The target was an ArsR family transcriptional regulator from Candidatus Lokiarchaeota, possibly a single domain of it.

Target sequence: MVDHAFYLKAVNNPIRREMLRFLNEVEKTSQEDLFEKLKANNILDKEDVFKYNIDYLIQADCVKKIEEDGNKINFKILQAGKVIEKY

Starting antibody Fv, numbered sequentially along each chain: VH: QVQLQQSGAELARPGASVKLSCKASGYTFTLVLISWVKQRTGQGLEWIGENAPIINSAYHNEKFRGKATLTADKSSSTAYVQLSSLTSEDSAVYFCARSDYETSETYWGQGTLVTVSA VL: DVLMTQTPLSLPVSLGDQASISCRSSQSLLDFSGGNDLEWYLQKPGQSPKLLIYKASNRDSGVPDRFSGSGSGTDFTLKISRVEAEDLGVYYCFQDYLLPYTFGGGTKLEIK

Modelled complex:
């Protein structure tokens, strides 16, 4: 169960809002594609910064981490992440 | 009652490493963020980074990347900062501070003095 | 990184004076909830910093009402309506919106 105060903390950050914006455009994407998209837009440039922030969104139930064949990691937008985009 | 108890003063030689601890009591450790702050004598405050136990992760300020490593142990409700390859520039008081997701309350530890001398 | 510029660096006062401290950020601290992620701290000699104001204008529990914070976006002010001896020390602004979080350089409130 996602704590409401944590959810609000998670979505009230510009890096995490840009992550949500990109994921709302594509709904699902690979870790590599999302990271490179964020780098290309000067949102972040280090993998540990990416991991810290995407983990917030996963814990807040805004994003689902999907591990597939060959240890491929994808991220999928969830309803809580779609709703916040409108605000 | 919320308390942050920091480990005792450290005297170290250049090139060594030290690991400072910050033990939280009175609340569930996973519900808070633990920040680390450096203050050199007579100087201002520098934010080192934060432990986020709920996501089992930490953020490191780029200025301290390679110098400071933030970890946490949920079972002991303790956050750590390890300072490596010490130089005189690392001589400072190191504070931990916690914040609660639900309240605006912020609590600070008493600080740990680190002295690096040959 | 967000640069936090405090002025003045030193503020000499007489007890009972009104004091005003400015903090300017290099980027907006207005968050998506409409709040400003700006805090004010007081650090007395030999002590840990103590939170005074959060979200730019809200007093922390137990902080006297002679302290008030104001401002939005990039320009923030801490005011003390009647300075008391216990108010002396170094004041810091701090932003916790944009990683890495950053402190201002400090303002020393001291007796003339």
């Amino acid at each position: 169960m996602v704590d409401h105060a944590f959810y609000l903390k998670a979505v009230n950050n510009p890096i995490r809002r840009e992550m949500l914006r990109f994921l709302n455009e594509v709904e699902k994407t690979s870790q590599e594609d999302l990271f490179e998209k964020l780098k290309a837009n000067n949102i972040l440039d280090k993998e540990d910064v990416f991991k810290y922030n995407i983990d917030y969104l996963i814990q807040a139930d805004c994003v689902k981490k999907i591990e597939e064949d060959g240890n491929k990691i994808n991220f999928k937008i969830l309803q809580a992440g779609k709703v916040i985009e409108k605000y | 009652q919320v308390q942050l108890q920091q480990s005792g003063a450290e005297l170290a030689r250049p090139g060594a490493s030290v690991k400072l601890s910050c033990k939280a009591s009175g609340y569930t450790f996973t519900l808070v963020l633990i920040s680390w702050v450096k203050q050199r004598t007579g100087q201002g405050l520098e934010w080192i980074g934060e432990n986020a136990p709920i996501i089992n992760s930490a953020y490191h300020n780029e200025k301290f990347r390679g110098k400071a490593t933030l970890t946490a142990d949920k079972s002991s409700s303790t956050a750590y900062v390890q300072l490596s390859s010490l130089t005189s520039e690392d001589s400072a008081v190191y504070f931990c501070a916690r914040s609660d997701y639900e309240t605006s309350e912020t609590y600070w530890g008493q600080g740990t003095l680190v002295t690096v001398s040959a | 990184d967000v640069l936090m510029t405090q002025t003045p660096l030193s503020l000499p006062v007489s007890l009972g004076d009104q004091a005003s401290i400015s903090c300017r950020s290099s980027q907006s601290l207005l968050d998506f909830s409409g709040g400003n992620d700006l805090e004010w701290y007081l650090q007395k000699p030999g002590q840990s910093p103590k939170l005074l104001i959060y979200k730019a204008s809200n007093r922390d529990s137990g902080v006297p009402d002679r302290f008030s914070g104001s401002g939005s976006g990039t320009d923030f002010t801490l005011k003390i309506s009647r300075v008391e001896a216990e108010d002396l020390g170094v004041y810091y602004c701090f932003q916790d919106y944009l990683l890495p979080y950053t402190f201002g350089g400090g303002t020393k409130l001291e007796i003339k």

Every structure and binding outcome described here was predicted by computation rather than measured.

The first mutation was L:F32Q in CDR-L1 (L: and H: mark the light and heavy chains; target residues have no prefix). The phenylalanine had rested against N12, N13, P14 and R17, with a backbone hydrogen bond to N12. The mutant scored far below the starting design, which remained the running best. No reliable pose emerged, so its contacts could not be read. A flexible amide was probably a poor substitute for a broad ring on this surface.

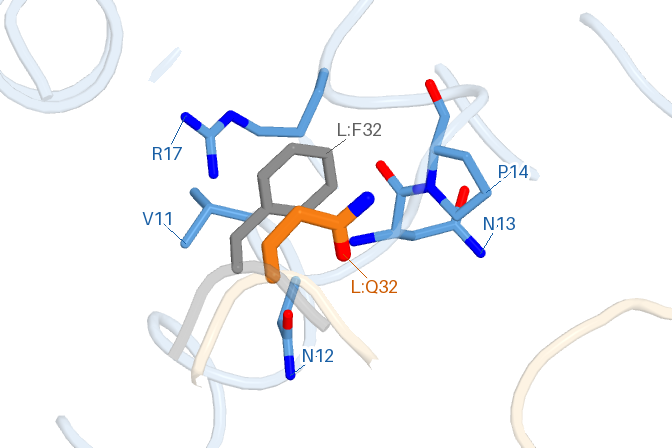
L:F32Q beside target N12, N13, P14 and R17, with the old side chain gray, the new one orange and the target's residues blue. Each close-up shows one of several predicted models, with close polar atoms joined by dashes; only those that persist from model to model count as bonds in the text.

Next door, L:S33L replaced a serine that only grazed N12. The modelled interaction got stronger, and the mutant became the running best. Leucine lay against both L8 and N12, suggesting that a longer nonpolar side chain covered helix surface that serine could not reach.

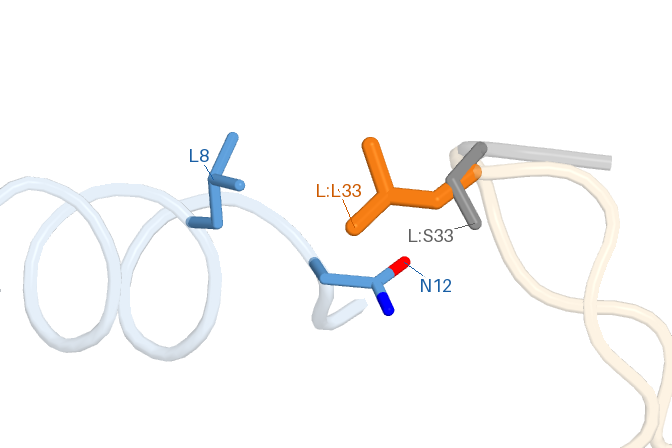
L:S33L with target L8 and N12.

In CDR-L3, L:Y97D exchanged a tyrosine that sat against P14. This mutant scored far below the running best and was dropped. Aspartate still touched P14 and made a backbone hydrogen bond to N13, but L:F32 lost N13 and L:L33 lost L8, while CDR-H2 contacts rearranged around Y52. Proline stacks well against aromatic rings, and a small carboxylate presumably covered it poorly.

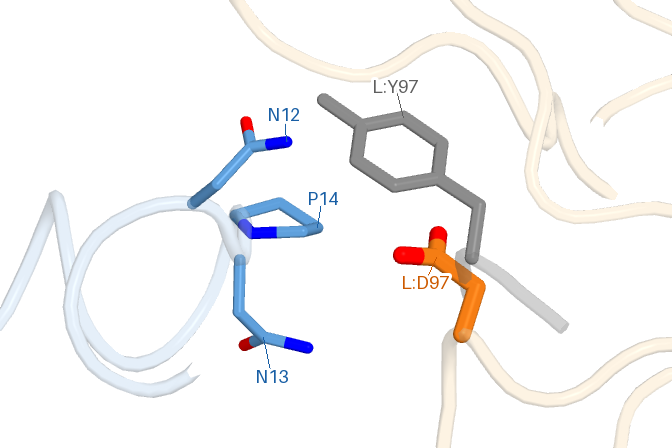
L:Y97D near target N12, N13 and P14.

H:Y59N changed a CDR-H2 tyrosine that lay across V49 and Y52. The modelled interaction became much weaker, so tyrosine stayed. Asparagine kept Y52 but no longer reached V49. Lost nonpolar coverage may have been part of the cost.

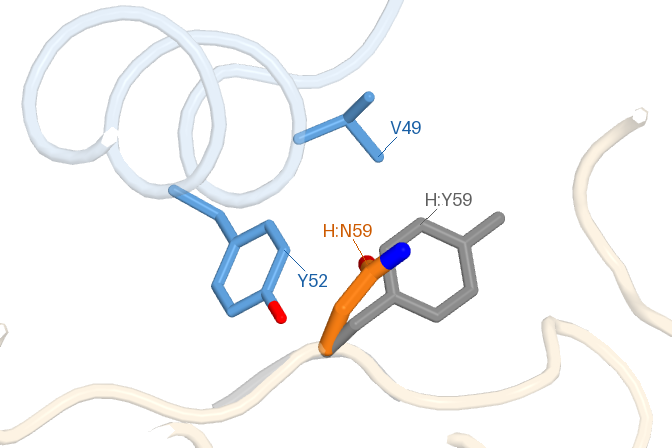
H:Y59N with target V49 and Y52.

H:I54S+H:I55L altered neighbouring CDR-H2 residues, of which H:I54 had touched F6 and Q59, and H:I55 had touched Y52, D55, Y56 and Q59. The pair scored about level with the running best and was not kept. The pose shifted: serine hydrogen-bonded to D55 and K65 and touched I58, while leucine met K51, K65 and F75, with a backbone hydrogen bond to D55. Elsewhere, H:E102 left A5 and L:L98 left P14. One set of contacts had apparently been traded for a comparable one.

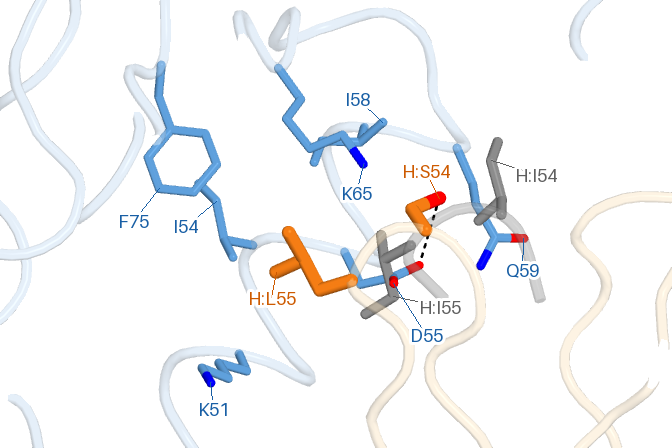
H:I54S+H:I55L near target K51, D55, I58, Q59, K65 and F75, with the old binder laid onto the new pose.

H:Y59W put a larger ring in place of the tyrosine on V49 and Y52. It scored far below the running best and was discarded. Tryptophan touched both residues, but H:E50 no longer packed against Y52. Taken with the asparagine result, this suggested that the site needed tyrosine's particular shape or hydroxyl, and that merely reaching V49 was not enough.

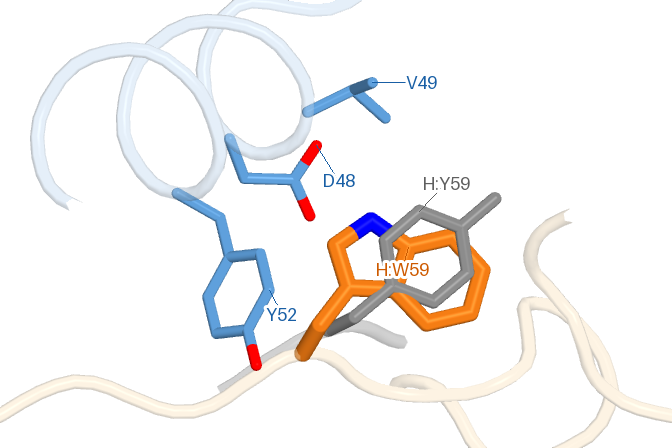
H:Y59W beside target D48, V49 and Y52.

H:S57L enlarged a CDR-H2 serine that had only brushed K51, Y52 and D55. The modelled interaction weakened sharply, and serine was retained. Leucine pressed against all three residues, so the contacts alone did not explain the drop. Crowding of the loop or the shielding of charged groups from water may have contributed.

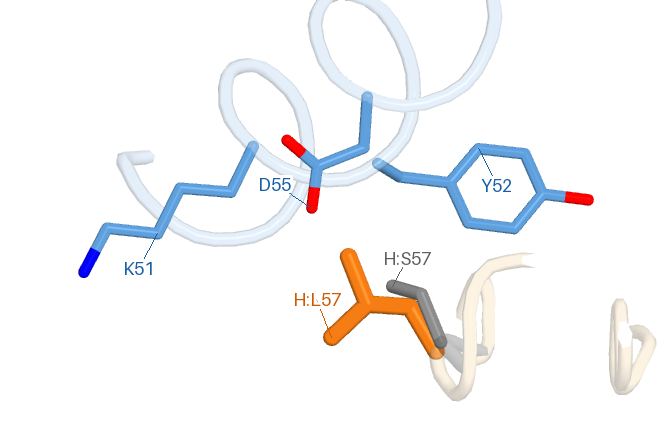
H:S57L with target K51, Y52 and D55.

In CDR-H1, H:L31R+H:L33D replaced two leucines. H:L31 had made no lasting target contact, and H:L33 had just skimmed K9 and Y56. The mutant scored above the running best and took its place, carrying L:S33L with it. Arginine formed a salt bridge with D3, while aspartate formed one with K9 and both touched and hydrogen-bonded to Y56. Matching the charges at the target's N-terminal end probably helped, though neither mutation was tried alone.

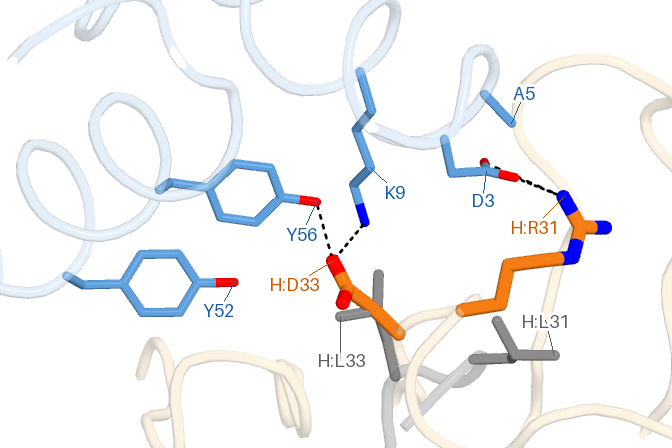
H:L31R+H:L33D near target D3, K9 and Y56.

H:Y101F+L:D37L came next. In the running best, H:Y101 of CDR-H3 lay against L8, K9 and N12 and hydrogen-bonded to N12, whereas L:D37 was only marginally in contact with N12. The modelled interaction was essentially unchanged, and neither mutation was adopted. Phenylalanine kept the packing without the hydrogen bond, and leucine stayed peripheral. The ring seemed to matter more than its hydroxyl, unless the two changes offset each other.

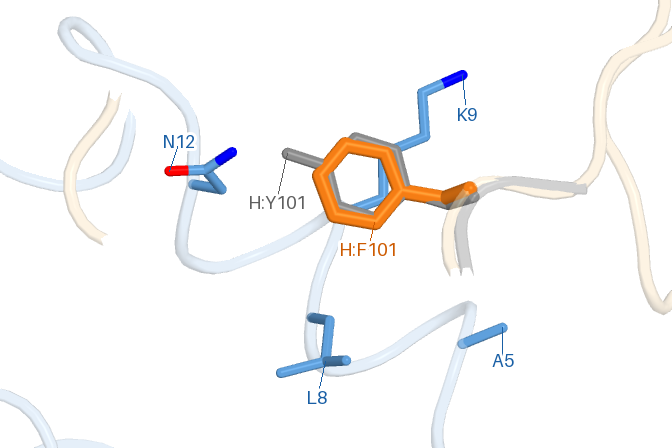
H:Y101F with target A5, L8, K9 and N12.

H:D100S+L:L98F changed a CDR-H3 aspartate that grazed A5 and a CDR-L3 leucine that rested on P14. The score was on a par with the running best, which stood. Serine had no persistent contact, and phenylalanine simply took over the contact with P14. The larger ring apparently found nothing more to cover.

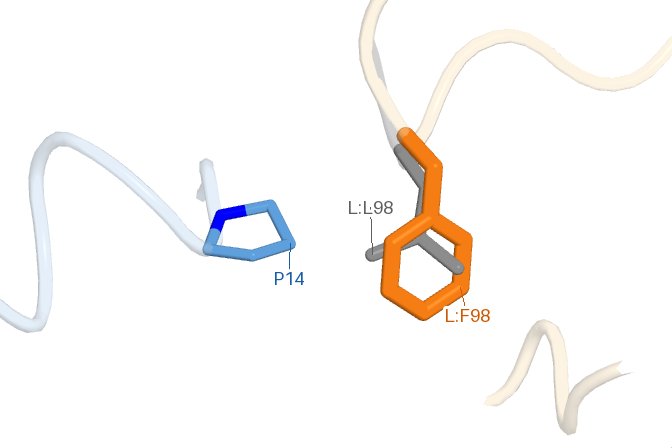
L:L98F beside target P14.

L:L98E gave that same P14-facing position a negative charge. The modelled interaction hardly changed, and leucine was kept. Glutamate also touched P14, perhaps through its methylene groups with the carboxylate left in water, as would suit a position at the rim of the interface.

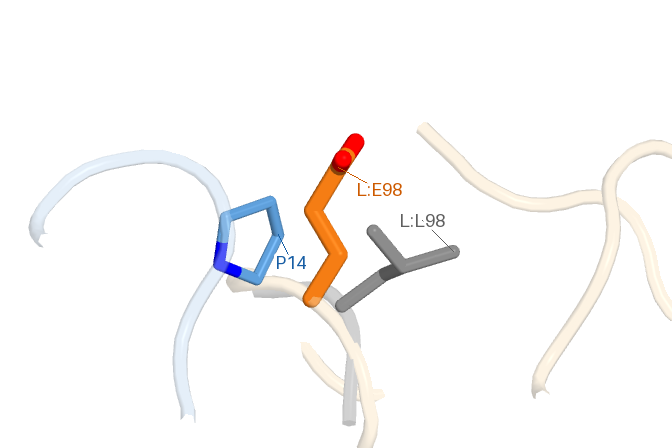
L:L98E beside target P14.

L:L33E replaced the leucine introduced earlier against L8 and N12. This mutant fell far below the running best and was set aside. Glutamate kept L8 but lost N12, and it formed no salt bridge. Since leucine had also outscored serine, a nonpolar side chain appeared to suit this spot best.

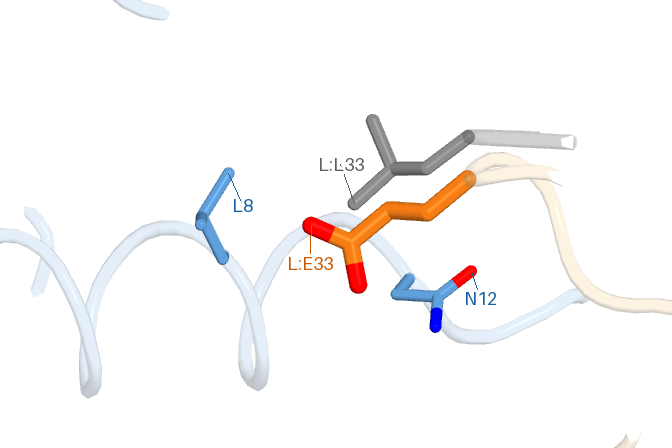
L:L33E with target L8 and N12.

H:R31I+L:Y97T removed both the arginine paired with D3 and the tyrosine on P14. The modelled interaction got much weaker, and both mutations were dropped. Isoleucine scarcely reached D3, and although threonine still touched P14, the pose shifted. H:R65 lost its salt bridge with D48, and L:D31 lost its hold on N12. The cost could not be divided between the mutations, but it agreed with the earlier result for a small residue at L:97.

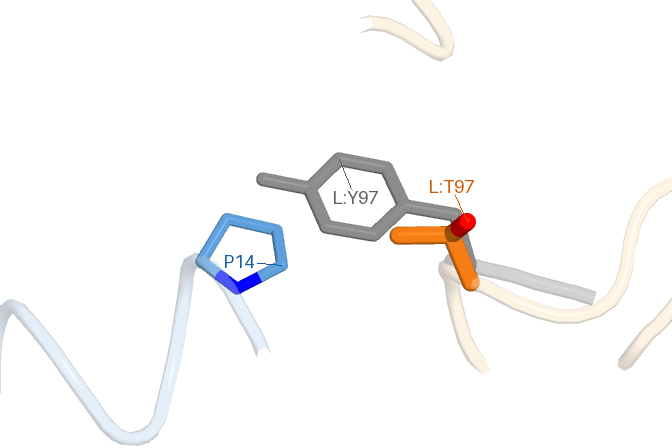
L:Y97T beside target P14, with the old binder laid onto the new pose.

H:S57K+H:Y59K placed lysines where serine now touched Y52 and tyrosine covered V49 and Y52. The pair scored far below the running best and went no further. H:K57 lay against K51, Y52 and D55 and formed a salt bridge with D55, while H:K59 kept only Y52; H:E62 also gained contact with K46. Enlarging H:57 and replacing H:Y59 had each been costly before, so either could have outweighed the new charge pair.

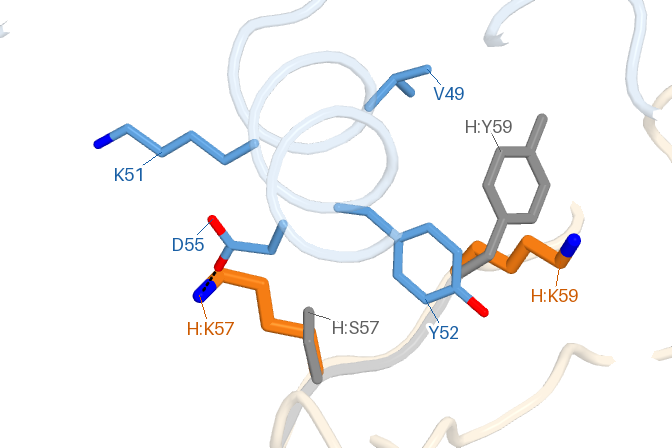
H:S57K+H:Y59K near target V49, K51, Y52 and D55.

L:F32D changed the phenylalanine that, in the running best, lay against N12 and R17 and made a backbone hydrogen bond to N12. The modelled interaction was far weaker, so the ring stayed. Aspartate preserved the backbone bond and formed a salt bridge with R17, but lost the packing on N12. Together with the glutamine result, this suggested that broad ring contact was worth more here than a polar or charged partner.

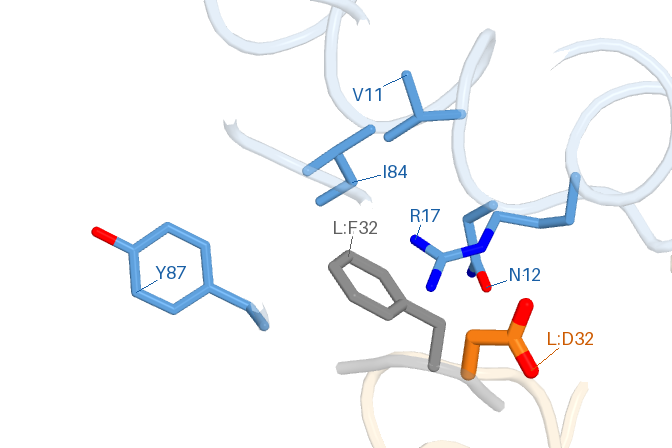
L:F32D near target N12, R17 and Y87.

In CDR-L3, L:L99P replaced a leucine that touched I15. The mutant scored above the running best and succeeded it. Proline gave up I15 and only brushed N13, so direct contacts did not account for the gain. It may have steadied the loop that holds L:Y97 against P14.

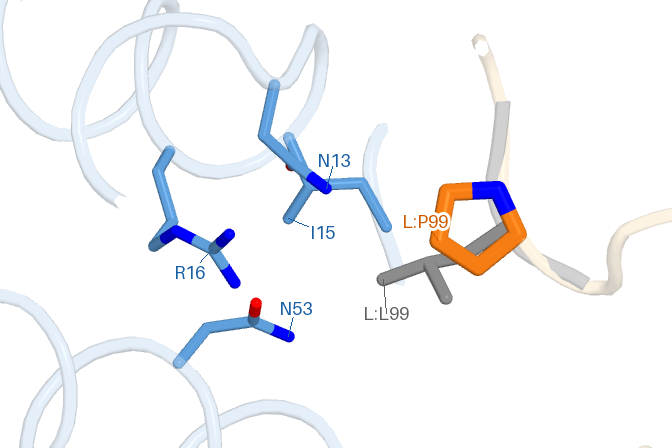
L:L99P near target N13, I15, R16 and N53.

L:L98I swapped the leucine on P14 for its isomer. The score stayed close to that of the running best, and the mutation was not carried forward. Isoleucine made only glancing contact with P14. H:Y101 gained F6 and a hydrogen bond to Y56, and L:L33 picked up L8, while H:D33 and H:E50 lost their salt bridges with K9 and H:D33 stopped packing on Y56. These distant changes may have balanced out, and they had no obvious local cause.

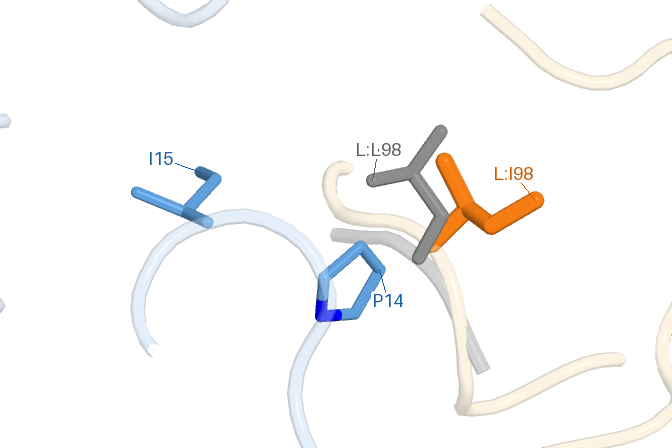
L:L98I beside target P14 and I15.

The best design overall combined L:S33L, H:L31R+H:L33D and L:L99P. It scored far above the starting design, and its interface was predicted with confidence.

Final sequence: VH: QVQLQQSGAELARPGASVKLSCKASGYTFTRVDISWVKQRTGQGLEWIGENAPIINSAYHNEKFRGKATLTADKSSSTAYVQLSSLTSEDSAVYFCARSDYETSETYWGQGTLVTVSA VL: DVLMTQTPLSLPVSLGDQASISCRSSQSLLDFLGGNDLEWYLQKPGQSPKLLIYKASNRDSGVPDRFSGSGSGTDFTLKISRVEAEDLGVYYCFQDYLPPYTFGGGTKLEIK

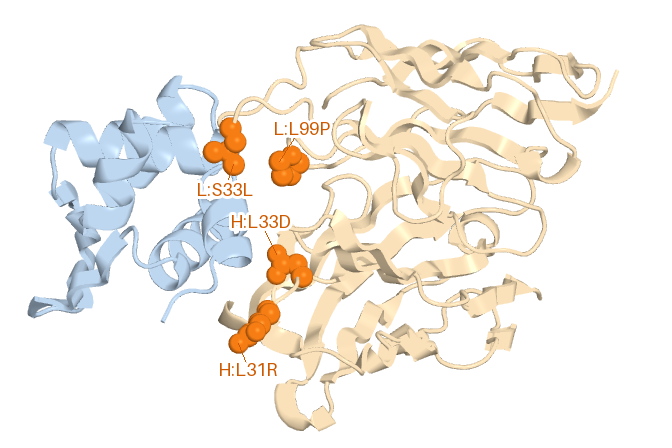
The whole final complex, with the target pale blue, the binder pale orange and the side chains that differ from the start as orange spheres.

Against this target, the predictions favored ring and nonpolar coverage of the stretch from L8 to R17. That meant phenylalanine at L:32 against N12, P14 and R17, tyrosine at L:97 on P14, and leucine at L:33 beside N12, where L:D31 supplied a hydrogen bond. H:101 laid a ring along the N-terminal helix, and its hydroxyl appeared dispensable. Proline was preferred to leucine at L:99, while L:98 tolerated varied side chains.

On the helix carrying V49 and Y52, the predictions favored tyrosine specifically at H:59 and a small serine at H:57. The isoleucines at H:54 and H:55 covered F6 and the surface from Y52 to Q59, although another pair scored similarly in a shifted pose. Charge was favored in CDR-H1, with arginine at H:31 facing D3 and aspartate at H:33 facing K9 and Y56. In the final model H:E50 also paired with K9, and the framework residues H:E62 and H:R65 paired with K46 and D48.

The changes to avoid, by these predictions, were polar or acidic replacements for L:F32, L:Y97 and L:L33, any of the tested substitutes for H:Y59, and added bulk at H:57. New salt bridges accompanied a predicted gain where they replaced leucines that had made little contact, but did not rescue mutants that gave up a well-placed aromatic ring.